# Fitting a nanobody to a Pedobacter Hpt domain

How does a binder grip a surface that mixes oil and charge? On this Hpt domain-containing protein from Pedobacter, the mostly helical site sets greasy leucines and isoleucines beside acidic and other polar side chains. Covering the first kind sheds water favorably, while burying the second without a partner costs energy.

Target sequence: MRNTFQFSYINLDYVEEVSNGDLAYEKDIIELFISIIPQNVSSLLKQFELGSYQNVKRILHHMQSSTGIMGLNDKLGKYMDAIVEEDLENKVVKKNMQEISEVCLNAVEEAKNYLHTLE

Starting nanobody: QVQLVESGGGVVQAGGSLRLSCAASGSISNIKLMAWYRQAPGNVRRLVAAINVLRGSENYEDSVRGRFTISRDNAENTVSLQMNSLKPEDTAIYYCNVFYASADENALGASWGQGTQVTVSS

The predicted pose of the binder on its target:
């Protein structure tokens, strides 16, 4: 039975479909998201700082699985696709990276707040 | 990438038993959750049973509780589903699924098997 928590970033439709109302399994998936995404963001920003654009693209590809599971692709797709599909100037990539970081870290905080409502 | 191979499906009469097996291979690094799902005709894929690798906790759909048992073999990276007292309504394609974190990138991923048909005749 799902809480009517108001999400600004996360969409739980996939997680709820997969968990079939099993609250413990839902929490397990969300906890994995919370534990993994901040490290992904840190690695992404580090590779951008090093100028390793191929590694930036590789990390973004990996992150799409995580962000897809939590329904973030509506918010992130335009920023990620622009970096992956285009040869953009460094300042444009930096702006998109900042947007990706902001959305992901806000989503992590939202996920933590949601889990607290289930305790 | 983690690859999954299911086996053990088939045709069985109501009241019978089957054991499904799912072997994980490939770039296995840090599997966190292992589960069985099923999809009956005209329906969405739904969780049947799951096991949390670290905690060892098990979850079951209400309709299979007491009849189905999920188990894991750490040495072989396999998960099994023992299905007893089968009913016609258990007829579905059964899928193995894992959630994992890659050690190098710490990326959350999911992999699905191709599915194995279970048909329970009355």

All structures and binding effects here are model predictions, not experimental findings. Numbering runs sequentially along each chain, with no antibody scheme. Each design is compared with the parent, the best design so far. Residues belong to the binder unless marked as the target's.

## A35R

Q: A35, in CDR1, only grazes target Y25. Would you estimate that A35R strengthens, weakens or preserves binding?

A: Weakens, by the computed estimate. No reliable pose emerges, perhaps because a long, charged side chain finds no room here.

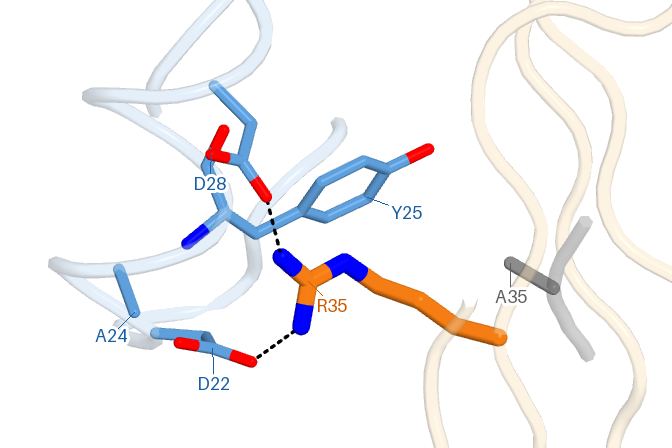
A35R near target D22, A24, Y25 and D28, with the old side chain gray, the new one orange and target residues blue. These views use one predicted model apiece and draw its polar contacts as dashes; only those that persist from model to model count as bonds in the text.

## R55K and A101I

Q: R55 in CDR2 forms salt bridges with target D28 and E31, and A101 in CDR3 rests against target I36. Do R55K and A101I leave binding intact?

A: Yes, and they improve it in the prediction. Lysine keeps both bridges and isoleucine still meets target I36, though L108 loses that contact. The larger hydrophobe may cover it better, but neither swap is tested alone. Both enter the parent.

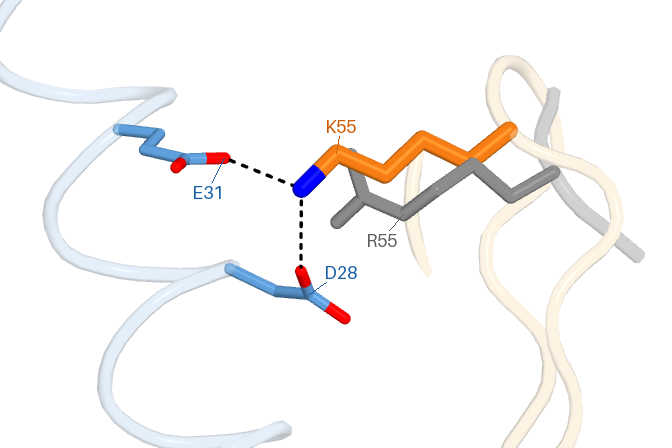
R55K with target D28 and E31.

## A35I and N59F

Q: A35 grazes target Y25, and N59 in CDR2 brushes target D22, A24, Y25 and D28. How does binding shift, if at all, with A35I and N59F?

A: It is predicted to shift far downward. The binder moves: F59 lies against target Y14 and E17, I35 skims target I69, and L33 loses most of its contacts. Added bulk may dislodge it, though either swap could be responsible.

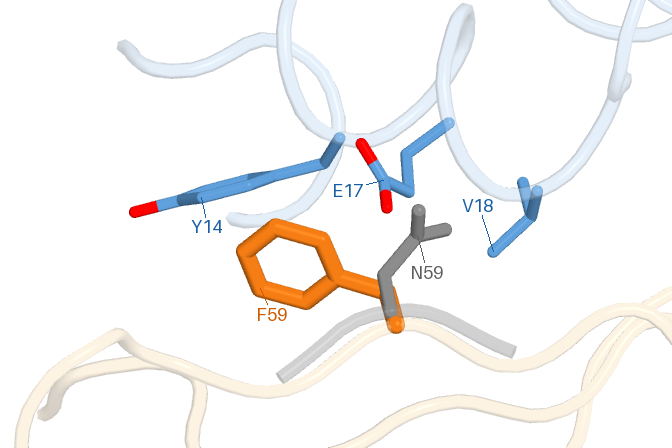
N59F with target Y14, E17 and V18, the old binder laid onto the new pose.

## L33F and I101L

Q: L33 in CDR1 nestles among target Y25, D28, I29 and L32, while I101 touches target I36. How does the design with L33F and I101L compare with the parent?

A: It is modelled to bind far more weakly. Both new residues keep the same neighbors, so the contacts do not explain the loss. A poorer fit in shape is one possibility.

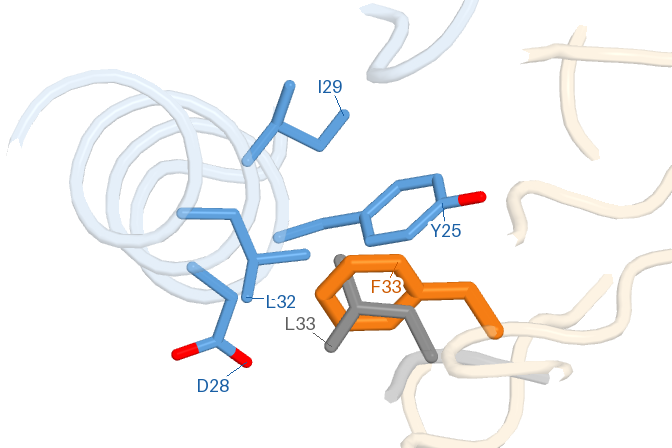
L33F among target Y25, D28, I29 and L32.

## L33Q and F99T

Q: L33 occupies that same patch, and F99 in CDR3 presses on target I29 and I69. Pick the word for binding with L33Q and F99T: stronger or weaker?

A: Weaker by far, the model says, and it settles on no trustworthy pose. Two polar replacements probably leave the target's hydrophobic surface poorly covered.

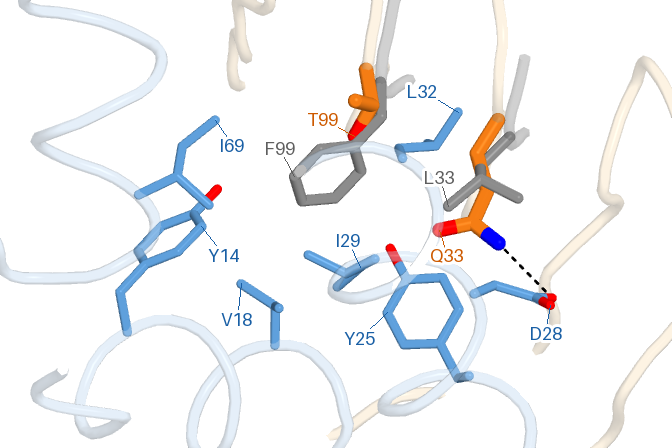
L33Q and F99T with target Y14, V18, Y25, D28, I29, L32 and I69.

## L33V and L108P

Q: L108 in CDR3 lies against target L32, F33, S66 and I69, its backbone hydrogen-bonded to target S65 and S66. What is your estimate for L108P together with L33V, in the patch around target I29?

A: Predicted binding weakens greatly. In a different pose, V33 makes only glancing contacts and P108 sits on target I36. Proline lacks a backbone NH and valine has less reach, so both may contribute.

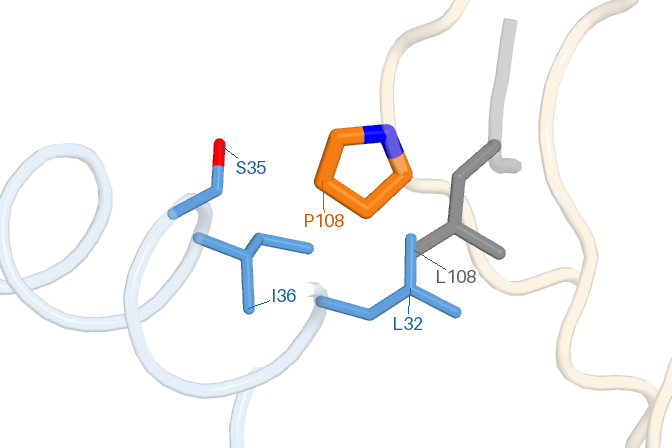
L108P with target L32, S35 and I36, the old binder laid onto the new pose.

## L108A and G109S

Q: L108 contacts the target through both side chain and backbone, while G109 just brushes target S65. Do L108A and G109S leave binding intact?

A: No, they impair it in the model. A108 keeps the backbone bonds but loses target F33 and I69, and S109 adds only a light touch. This suggests that the backbone bonds cannot stand in for leucine's bulk.

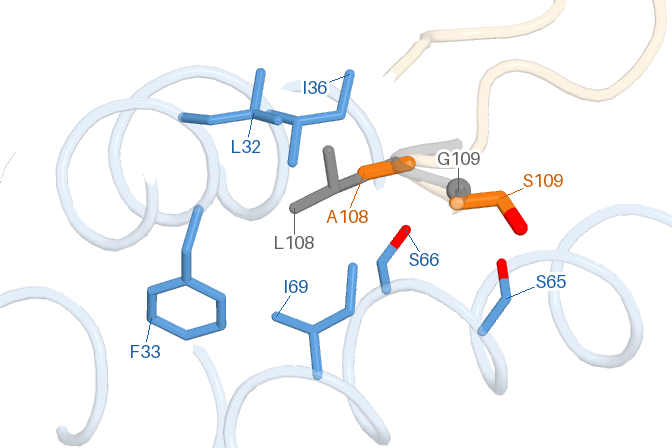
L108A and G109S with target L32, F33, I36, S65, S66 and I69.

## L33V

Q: L33 contacts target Y25, D28, I29 and L32. How does binding shift with L33V alone?

A: Sharply downward, as computed, with no dependable pose. Valine is hydrophobic too, but one carbon shorter and branched nearer the backbone. The site seems to need leucine's particular shape.

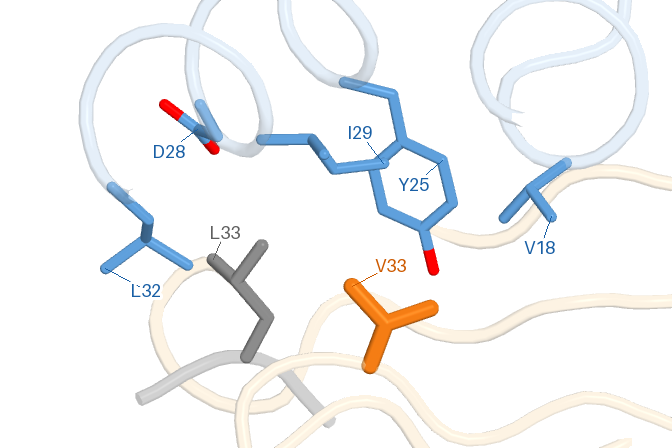
L33V with target V18, Y25, D28, I29 and L32.

## E105Y and A110P

Q: In the parent's CDR3, E105 barely reaches target N40, and A110 has no lasting contact. How does the design with E105Y and A110P compare?

A: It is predicted to bind more tightly. Y105 lies against target R58, I59 and H62, P110 grazes target Y14, and L108 regains target I36. The ring plausibly supplies a broad packing face, while proline may stiffen the loop. Both swaps carry forward, their shares unresolved.

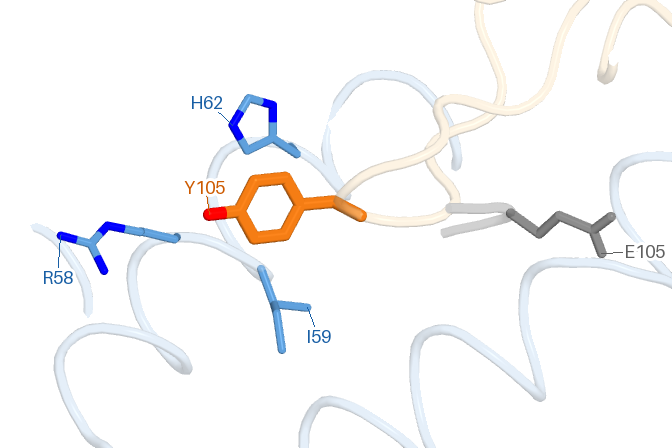
E105Y with target R58, I59 and H62, the old binder laid onto the new pose.

## N52D and A107Y

Q: N52 in CDR2 hydrogen-bonds to target D28, and A107 in CDR3 rests on target H62. With N52D and A107Y, is binding stronger or weaker?

A: Much weaker, by prediction. D52 puts a negative charge beside target D28, while Y107 touches target H62 and S65. Repulsion replacing a hydrogen bond is a likely cause, but tyrosine's bulk could also matter.

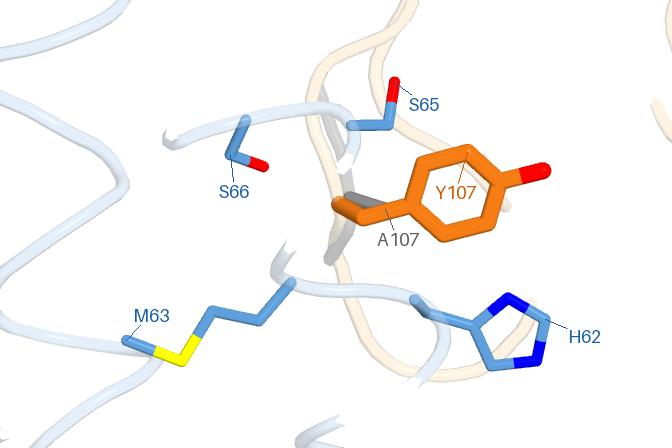
A107Y with target H62, M63, S65 and S66.

## G109Y

Q: G109 has no steady partner on the target. Would you estimate that G109Y strengthens, weakens or preserves binding?

A: Strengthens, by the computed estimate. Y109 hydrogen-bonds to target H62 and leans on target S65. A ring with a polar tip appears to suit this polar edge, and the swap joins the parent.

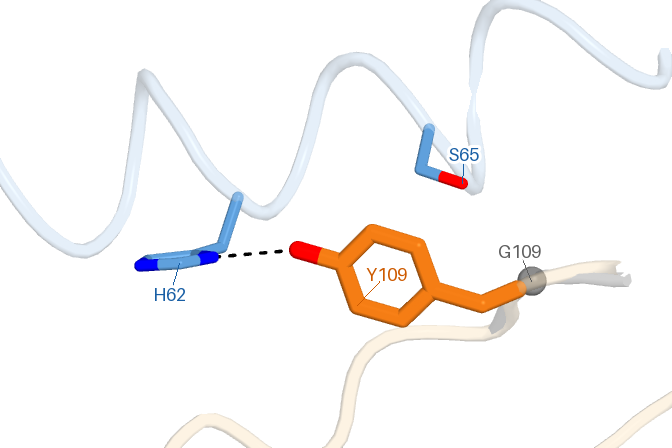
G109Y with target H62 and S65.

## A103P and A107S

Q: A103 in CDR3 makes no consistent contact, and A107 sits on target H62. Do A103P and A107S leave binding intact?

A: Yes, essentially untouched in the model. P103 stays off the target, and S107 adds a hydrogen bond to the backbone of target H62, perhaps only repaying the water it gives up. The parent stays.

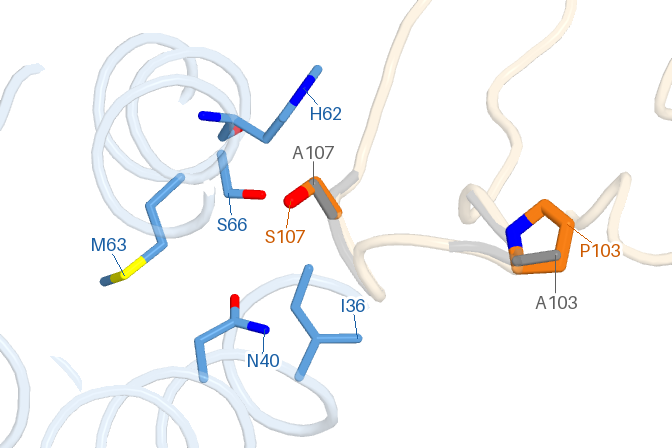
A107S and A103P with target I36, N40, H62, M63 and S66.

## Y105D and Y109G

Q: Y105 covers target R58, I59 and H62, while Y109 engages target H62 and S65. How does binding shift with Y105D and Y109G?

A: The prediction shifts downward. D105 hydrogen-bonds to target H62 but loses target R58 and I59, and G109 barely meets the surface. Undoing the helpful G109Y probably costs something, so aspartate's own effect is unclear.

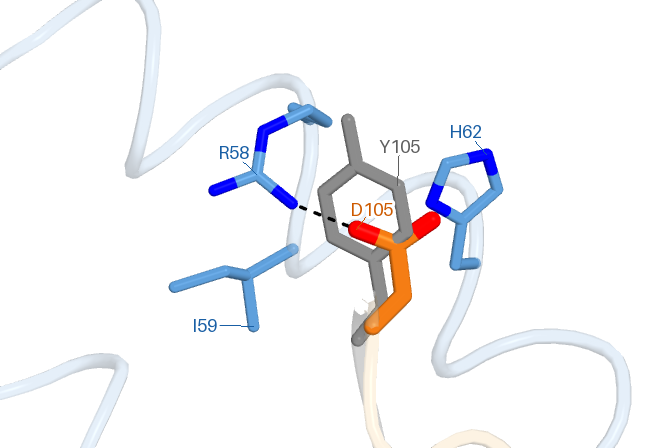
Y105D with target R58, I59 and H62.

## L33K and L108N

Q: L33 sits in the patch around target I29, and L108 contacts target L32, I36, S66 and I69. How does the design with L33K and L108N compare with the parent?

A: Its expected binding is far weaker, and no convincing pose appears. A charge and an amide presumably make poor partners for these largely greasy surfaces.

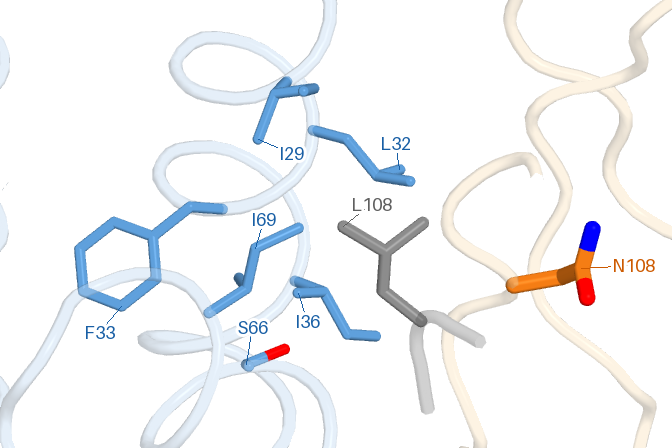
L108N with target I29, L32, F33, I36, S66 and I69.

## A107V

Q: A107 touches target H62. With A107V, is binding stronger or weaker?

A: Neither; it is computed to be about equal. Valine also reaches target M63, apparently too small an addition to matter. The parent keeps alanine.

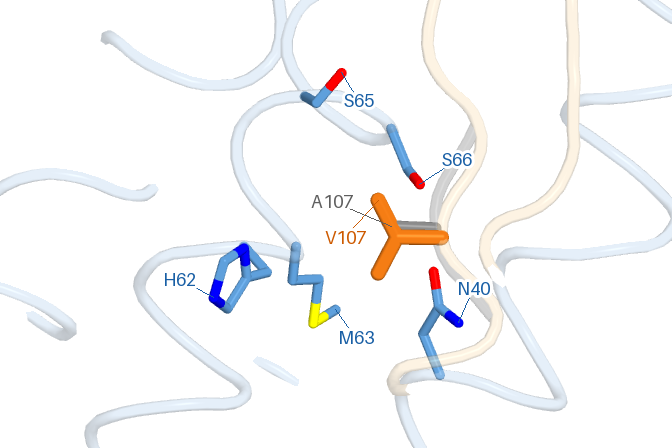
A107V with target N40, H62, M63, S65 and S66.

## N59Y and Y105H

Q: N59 skims target D22, A24, Y25 and D28, and Y105 lies on target R58, I59 and H62. What is your estimate for N59Y with Y105H?

A: They roughly preserve predicted binding. Y59 settles on target A24, Y25 and D28, hydrogen-bonding to the last, so a ring can fit here. H105 hydrogen-bonds to target H62 but gives up target R58 and I59. Gains and losses may cancel, and neither swap is kept.

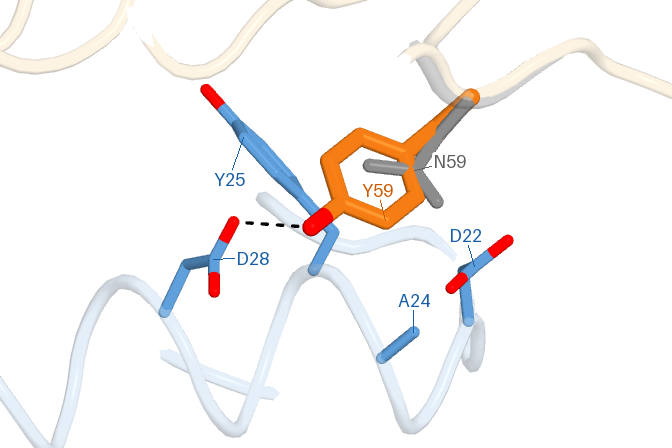
N59Y with target D22, A24, Y25 and D28.

## Y109W and P110D

Q: Y109 hydrogen-bonds to target H62 and touches target S65, while P110 grazes target Y14, S65 and I69. Do Y109W and P110D leave binding intact?

A: Yes, modelled binding is about the same. W109 still covers target S65 but loses the hydrogen bond. New bonds from D110 and W112 to target Y14 may compensate. The parent stands.

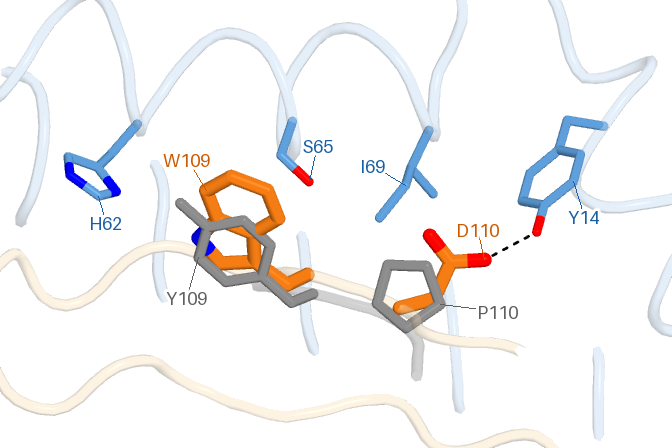
Y109W and P110D with target Y14, H62, S65 and I69.

## D104P

Q: D104 in CDR3 has no stable contact with the target. How does binding shift with D104P?

A: It hardly shifts in the prediction, probably because P104 also stays clear of the target. Y105 gains a backbone bond to target N40 as N106 loses its bond to target Q39. The swap is not kept.

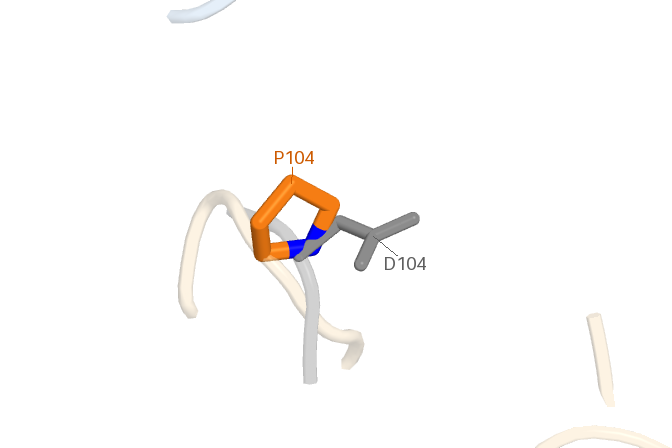
D104P, with no target residue close enough to draw.

## What this target asks of a binder

The best design carries R55K, A101I, E105Y, G109Y and A110P. It is predicted to bind far better than the starting nanobody, with a confidently modelled interface.

Final sequence: QVQLVESGGGVVQAGGSLRLSCAASGSISNIKLMAWYRQAPGNVRRLVAAINVLKGSENYEDSVRGRFTISRDNAENTVSLQMNSLKPEDTAIYYCNVFYISADYNALYPSWGQGTQVTVSS

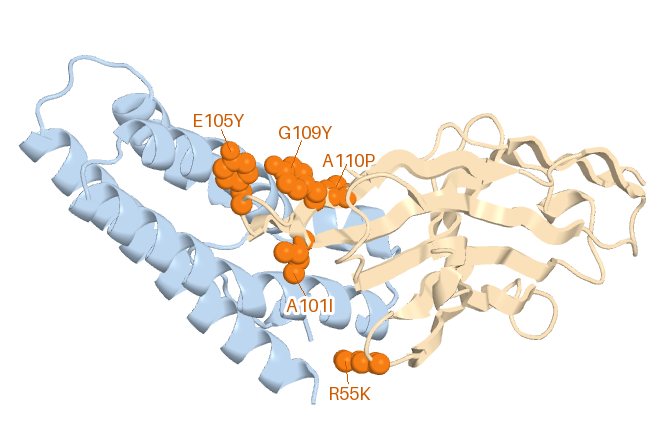
The final complex, target pale blue and binder pale orange, with side chains that differ from the start as orange spheres.

The predictions favor a closely fitted hydrophobic center: L33, F99, I101 and L108 over target Y25, I29, L32, I36 and I69. Every design replacing either leucine fares worse, although only L33V is tested alone.

At the acidic rim, they favor a neutral hydrogen-bonding residue at 52 and a positive charge at 55, facing target D28 and E31. Around target H62, they favor aromatic rings at 105 and 109, with the clearest evidence for Y109. Position 107 accepts alanine, serine or valine, and 103 and 104 tolerate proline.

They argue against bulk at 35, a negative charge beside target D28, and smaller or polar residues in the hydrophobic center. An extra contact or hydrogen bond does not by itself guarantee a predicted gain.